Biochemist: The target is an enamine/imine deaminase from Pseudomonadota.

Its sequence is: MTAKIRITSPHVAEAAPGLWSNCLQVGDSLYLSGLTSRANDGNTIDGADEYEQSRVIFTKIKHLVEAAGGHIDDVVTLTVFVTRMSGNQGVWRARREFFSGDFPACALVEVTSLAKPEILVEIQGQARLGASSAKPR

The starting binder is: SEGLTEEEREAAIAFVYFQMQLAAEQMAGLKKTIKELEEAGDDSDYSQARLKNLKRVLGEYEEYYQALLARYIELLQ

Predicted starting complex, target first:
Amino acid sequence: MTAKIRITSPHVAEAAPGLWSNCLQVGDSLYLSGLTSRANDGNTIDGADEYEQSRVIFTKIKHLVEAAGGHIDDVVTLTVFVTRMSGNQGVWRARREFFSGDFPACALVEVTSLAKPEILVEIQGQARLGASSAKPR
Amino acid sequence: SEGLTEEEREAAIAFVYFQMQLAAEQMAGLKKTIKELEEAGDDSDYSQARLKNLKRVLGEYEEYYQALLARYIELLQ
Repeated sequence: MTAKIRITSPHVAEAAPGLWSNCLQVGDSLYLSGLTSRANDGNTIDGADEYEQSRVIFTKIKHLVEAAGGHIDDVVTLTVFVTRMSGNQGVWRARREFFSGDFPACALVEVTSLAKPEILVEIQGQARLGASSAKPR
Repeated sequence: SEGLTEEEREAAIAFVYFQMQLAAEQMAGLKKTIKELEEAGDDSDYSQARLKNLKRVLGEYEEYYQALLARYIELLQ
């Protein structure tokens, strides 16, 4: 039986008690909540466009995966929610800056809205610790 | 503390305490994992990189915990 372990990072603000966890570990699997570019103040949405917001989000994912002892390339799946399909190139540009080799399996979909109008991108994902072991670190 | 109602201050104290509890749990988990990896004796490049990364993160958490503690003490005053 493998316990569910909450993973946190000092660089990524956690939600108030009783809401959700940003990252949970079960065995070698990491489960990431849908993250946005919401700043640590809880109110500001950083980044003016899908590229800038996605860079913030991938930085958060990196921090959380590293807090478990992993590497960003241990991410195996991503689900991307955008409010405008025309913004997808900005998301892909940001992704290219964080991943190497075989990029994560991915879906990108347009949704009517996210939690605030300023939020253009939300990204959910899953990592497997050690998935990048055959690749550059 | 400054400019906060009594309810807001109590909520801030509870939230910082919650963050301290999470940080303490994360640090304990990191120490345990580091110890297990060192005892396993796997000298592979991957294992060494993982150890280095975990130790760096533990150090970041130690600093973060002290910042949370300072904030907690400030709110109690």

Structural biologist: All structures and binding outcomes here are computed, not measured.

Biochemist: The first mutant combines F15W, Y46H and Y64I. Binder F15 grazes target E14 and A16, Y46 packs against target G130 and hydrogen-bonds to its backbone, and Y64 rests on target P10. Would these swaps change predicted binding?

Structural biologist: Yes, it becomes far weaker, and no reliable pose emerges. With three swaps together, none can be singled out. We keep the starting design.

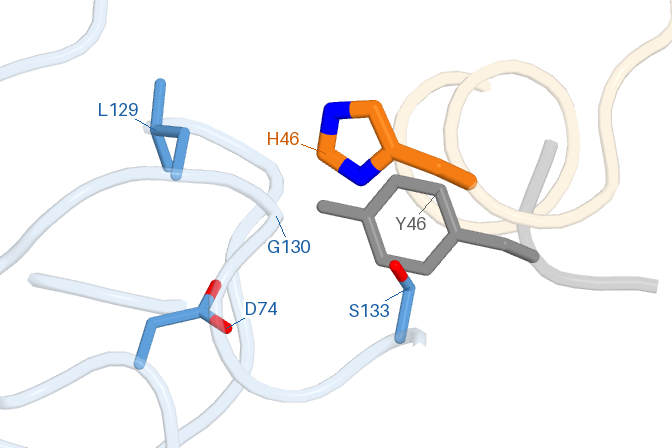
Y46H near target L129 and G130, with the old side chain gray, the new one orange and target residues blue. Only one of the repeated predictions is pictured each time, with dashes for its possible hydrogen bonds; the text goes by what most predictions agree on, which may be fewer bonds.

Biochemist: Binder F18, in the first helix, lies against target P17. What is the expected affinity change for F18Y?

Structural biologist: An increase. The ring keeps its proline contact, and tyrosine adds a hydrogen bond to target R6, which probably explains the gain. This mutant becomes the best design so far.

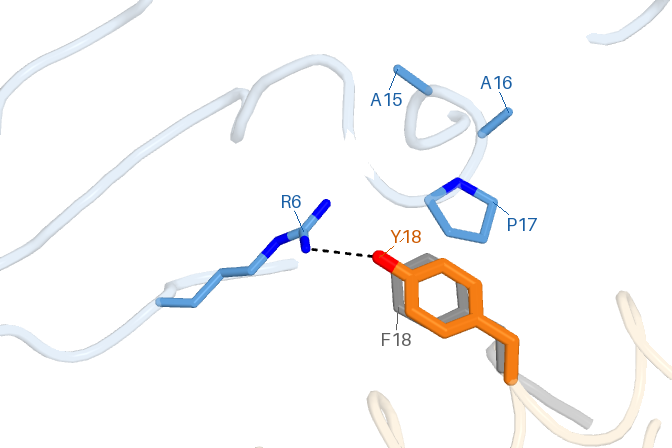
F18Y with target R6, A16 and P17.

Biochemist: One turn along, binder L22 touches target R6 and E14. Does L22F favour binding or disfavour it?

Structural biologist: It is predicted to disfavour it strongly. The binder cannot be placed with confidence, so no contacts explain the result. Perhaps the larger ring is hard to accommodate in this version of the binder. Leucine stays.

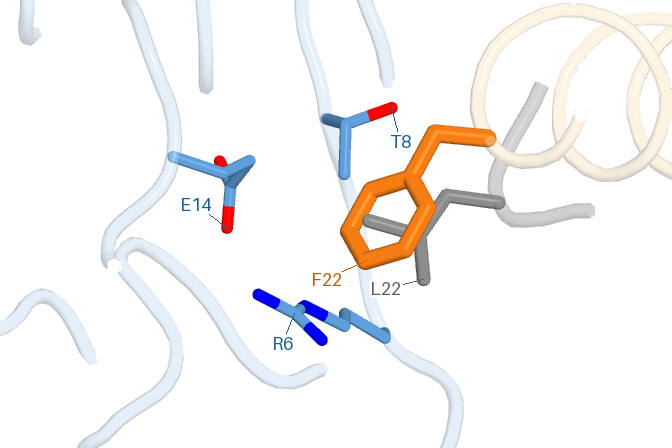
L22F with target R6, T8 and E14.

Biochemist: Now L22F comes with Q26R and Y61H. Binder L22 touches target R6 and E14, Q26 hydrogen-bonds to the target's T8 backbone, and Y61 packs along target T8, S9 and P10, hydrogen-bonding to T8 and S9. Would you expect this combination to help engagement?

Structural biologist: Yes, it should help, and all three swaps carry forward. F22 keeps leucine's partners and reaches target P17. R26 lies along target I7 and T8 and hydrogen-bonds to the A67 backbone, while H61 still bonds to T8 and touches P10. Binder Q19 also gains a bond to the target's E14 backbone, although binder Y18, R56 and E60 lose their polar links. Since L22F alone does badly, the ring apparently depends on one or both accompanying swaps.

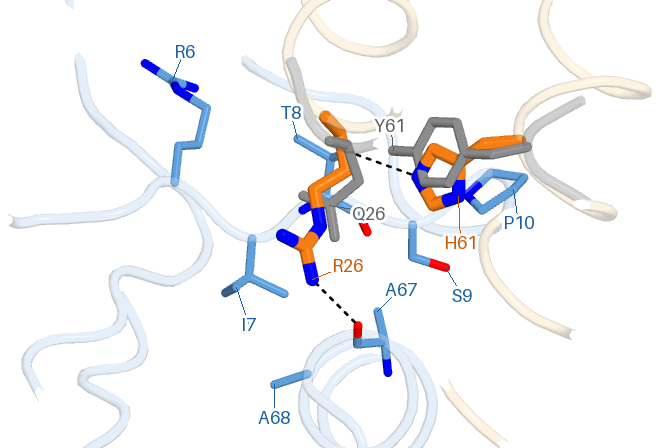
Q26R and Y61H with target I7, T8, P10 and A67.

Biochemist: Binder H61, in the second helix, hydrogen-bonds to the side chain and backbone of target T8 and touches P10. Does H61V compromise recognition?

Structural biologist: Yes, predicted recognition suffers. Valine still meets P10, but its side chain cannot hydrogen-bond, and binder R26 also loses its packing against T8. That threonine seems to want a polar partner. We keep histidine.

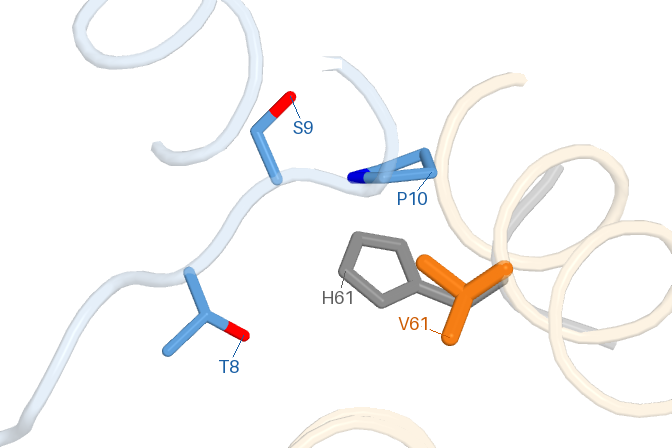
H61V with target T8, S9 and P10.

Biochemist: Binder E60 only brushes target P10 and H11. Would E60Q bind any differently from the best design so far?

Structural biologist: Yes, more weakly in the prediction. Glutamine just skims P10. Elsewhere, binder R26 leaves target I7, and binder Y46 and R50 lose hydrogen bonds to the backbone of target G130 and A68. Removing the charge may shift the pose, but the local contacts offer little explanation. E60 stays.

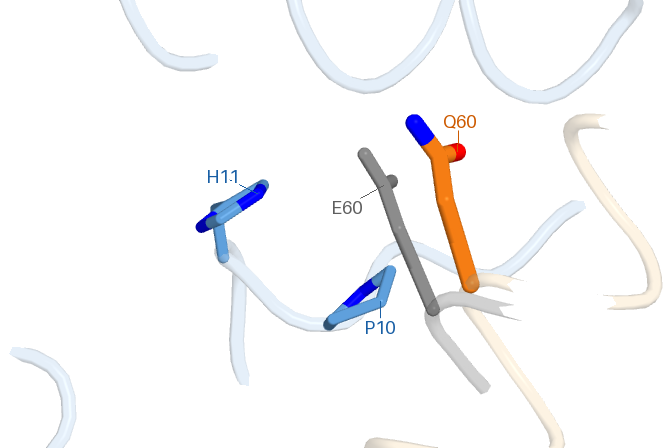
E60Q with target P10 and H11.

Biochemist: Binder F22 sits against target R6, E14 and P17. What affinity change is expected on going back with F22L?

Structural biologist: A large decrease. Leucine holds only E14, and binder Y18 and Q19 lose contacts with target A13, E14 and A16. Gains along the second helix, including a salt bridge from binder R56 to target E66, do not compensate. With R26 and H61 present, the ring seems to help seat the first helix on this loop, so it stays.

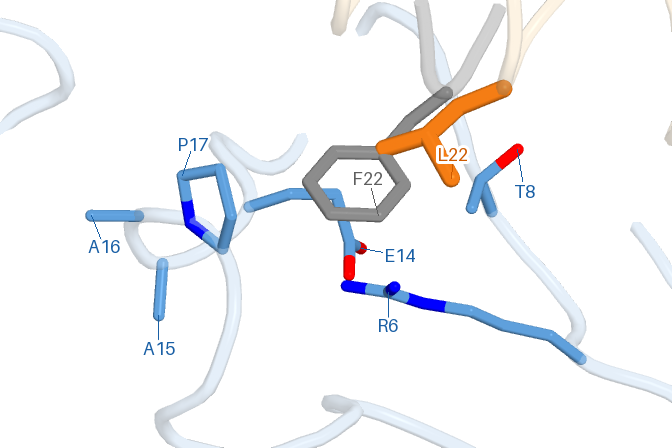
F22L with target R6, E14 and P17.

Biochemist: Binder R26 runs along target I7 and T8 to bond with the A67 backbone. Does R26I favour binding or disfavour it?

Structural biologist: The prediction disfavours it heavily and yields no trustworthy pose. Isoleucine is shorter and branches close to the backbone, so it may fit poorly between the target's strand and helix. We keep arginine.

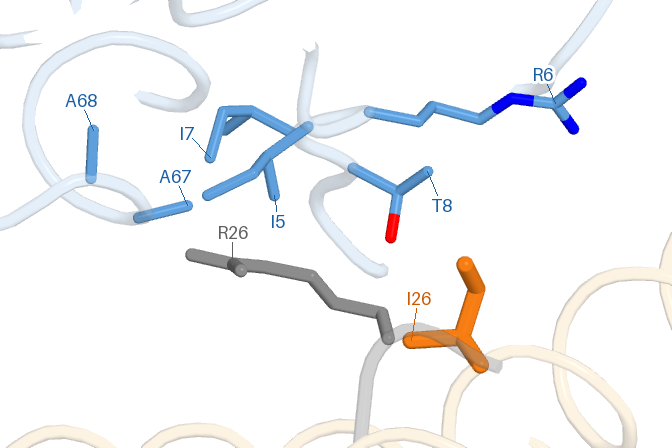
R26I with target I7, T8 and A67.

Biochemist: Take F15Q, Q19N and Y64L together. Binder F15 touches target A13 and G42, Q19 packs against target A13 and E14 and bonds to the E14 backbone, and Y64 covers target P10. Would you expect these to help engagement?

Structural biologist: No, they should hinder it severely, and the complex has no dependable pose. Removing two aromatic rings and shortening an amide side chain could each cost contact, but their effects cannot be separated. None is kept.

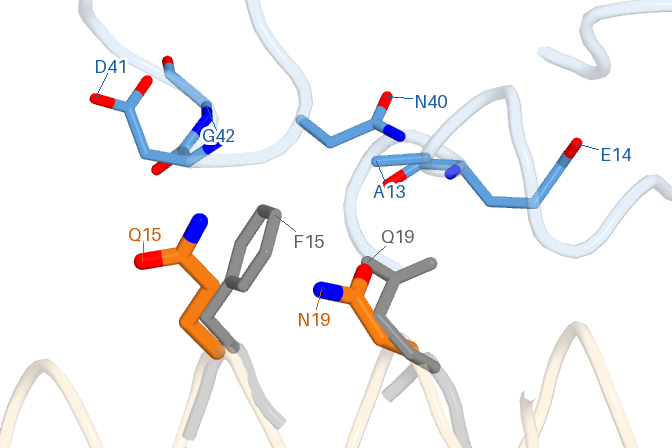
F15Q and Q19N, laid onto the earlier design's pose, with target A13, E14 and G42.

Biochemist: Binder Y64 rests on target P10. Does Y64M alone compromise recognition?

Structural biologist: Yes, predicted recognition drops sharply. Methionine still touches P10, but binder Q19 loses packing against target A13 and E14, and binder R26 against target T8. Aromatic faces stack well on proline, so a flexible chain may position the binder less firmly. That would also fit the mutants carrying isoleucine or leucine here. Tyrosine stays.

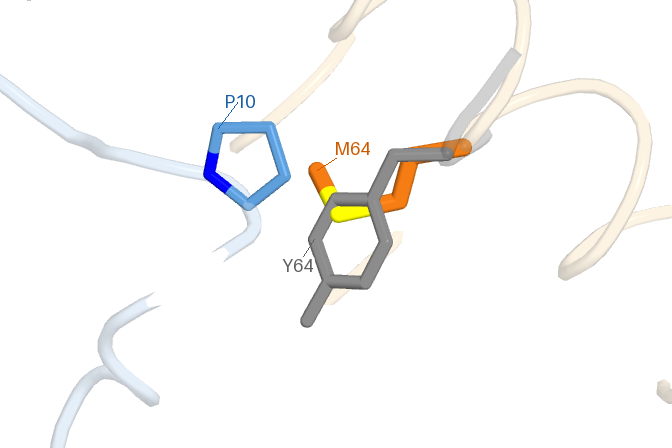
Y64M with target P10.

Biochemist: Next are R26E, R50L and L54T. Binder R26 contacts target I7, T8 and A67, R50 bonds to the target's A68 backbone and touches G69, and L54 packs against both A68 and G69. Would this mutant bind any differently?

Structural biologist: Yes, far more weakly by prediction, with no convincing pose. All three residues meet the end of a target helix, where exposed backbone carbonyls would generally suit arginine better than glutamate. That is only one possible cause, and the whole set is dropped.

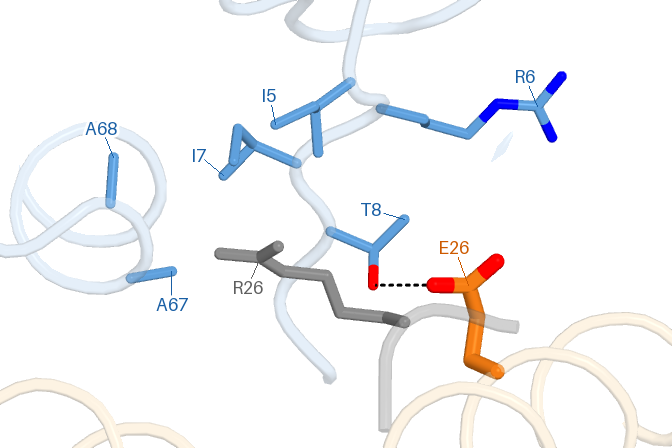
R26E with target I7, T8, A67 and A68.

Biochemist: Consider Y46D, S47V and H61Y. Binder Y46 packs against target G130 and P136 and bonds to the G130 backbone, S47 has no consistent partner, and H61 engages target T8 and P10. What is the expected affinity change?

Structural biologist: A large decrease, and the binder's placement is uncertain. Tyrosine at 61 is compatible with a defined pose in the starting design, which might point toward the other swaps, but its surroundings have changed. The best design so far stands.

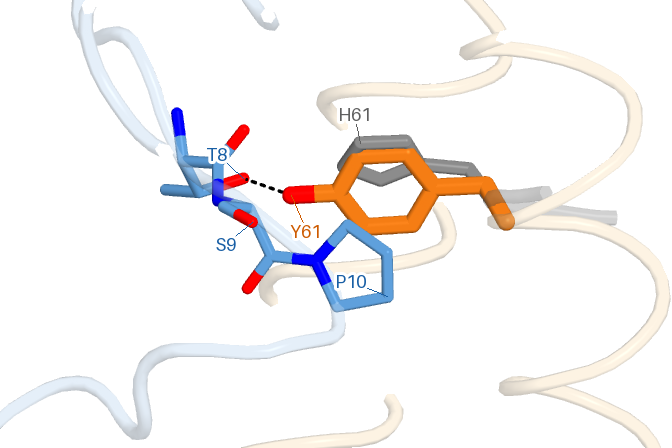
H61Y with target T8, S9 and P10.

Biochemist: Binder N53, in the second helix, makes only glancing contact with target G69, G70, P136 and R137. Does N53Q favour binding or disfavour it?

Structural biologist: It favours it in the prediction. Glutamine hydrogen-bonds to the backbone of target E66 and G70 and packs against G69 and P136, though binder L54 loses touch with target A68. The extra methylene probably brings the amide within reach of that backbone. This is now the best design so far.

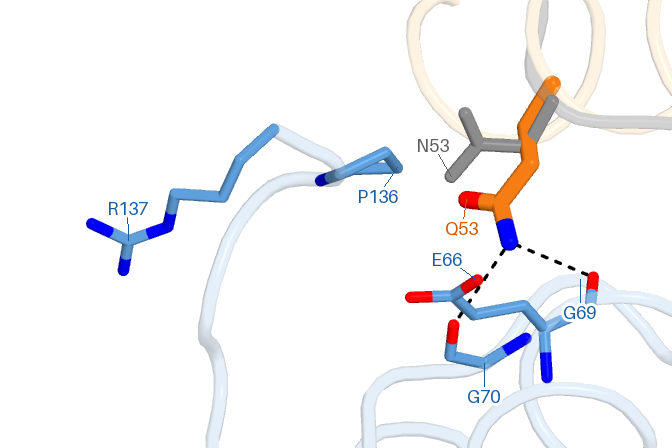
N53Q with target E66, G69, G70 and P136.

Biochemist: What about F22Y, Q53P and V57I? Binder F22 meets target R6, E14 and P17, Q53 bonds to the target's E66 and G70 backbone, and V57 touches target A67. Would you expect them to help engagement?

Structural biologist: No, they should hinder it. Y22 keeps the ring's contacts and adds a bond to the target's A15 backbone, and I57 still touches A67. P53, however, loses glutamine's bonds and merely grazes target R137. Proline also tends to disrupt helices, making it the likeliest cause, though it is not isolated. None carries forward.

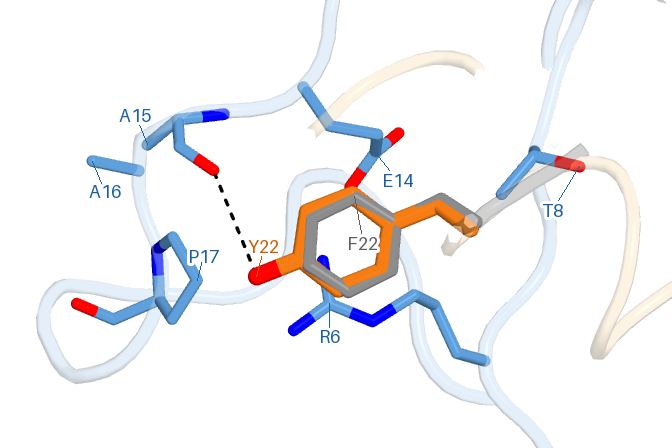
F22Y with target R6, E14, A15 and P17.

Biochemist: Another mutant has Y18L, L30Y and D45E. Binder Y18 lies on target A16 and P17, L30 brushes target A67, and D45 forms a salt bridge with target K135. Do these compromise recognition?

Structural biologist: Yes, predicted recognition is badly compromised, with no credible pose. Losing the ring against P17 or adding bulk near A67 could matter, as could lengthening the acidic side chain. We cannot tell which, and all are discarded.

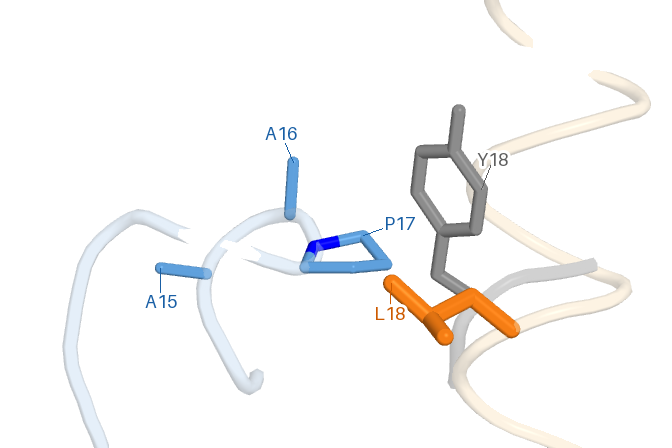
Y18L with target A15, A16 and P17.

Biochemist: Binder R26 packs along target I7 and T8 and bonds to the A67 backbone. Would R26M bind any differently from the best design so far?

Structural biologist: No, predicted binding is essentially unchanged. Methionine packs against I7, T8 and A67 without the hydrogen bond, while binder F15 loses contact with target A13. Given the isoleucine result, a long, flexible side chain seems to matter more than positive charge. With no clear gain, arginine stays.

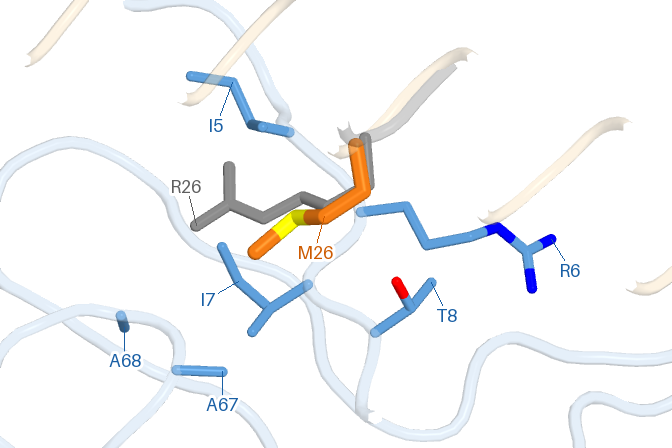
R26M with target I7, T8 and A67.

Biochemist: Which design is best overall?

Structural biologist: The one carrying F18Y, L22F, Q26R, N53Q and Y61H. It has a confidently modelled interface and is predicted to bind far better than the start.

Its sequence is: SEGLTEEEREAAIAFVYYQMQFAAERMAGLKKTIKELEEAGDDSDYSQARLKQLKRVLGEHEEYYQALLARYIELLQ

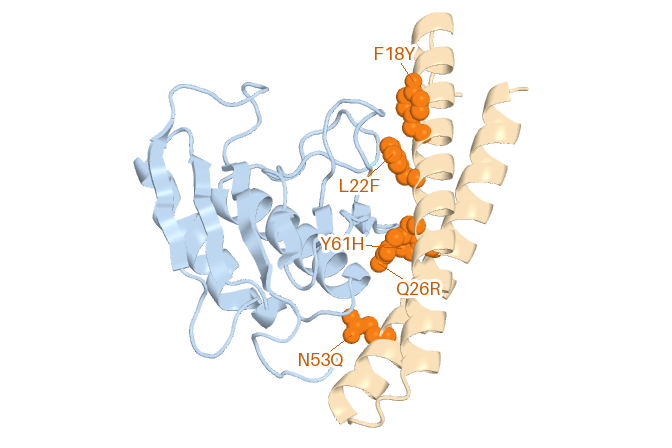
The final complex, with the target pale blue, the binder pale orange and side chains that differ from the start as orange spheres.

Biochemist: So what does this target want from a binder?

Structural biologist: The predictions favour aromatic rings against its proline-bearing loop: binder Y18 and F22 at target P17, and binder Y64 at target P10. The ring at 22 pays off only in context, here alongside R26 and H61. They also favour a long, flexible side chain at binder 26, a hydrogen-bonding ring at 61 for target T8, and glutamine at 53 to reach the target's E66 and G70 backbone. Binder F15, Q19, D45, Y46, R50, L54 and V57 complete the interface, though their individual importance is untested.

The predictions argue against isoleucine at 26, valine at 61, methionine at 64, glutamine at 60 and, less certainly, proline at 53. They also disfavour returning to leucine at 22 once R26 and H61 are in place.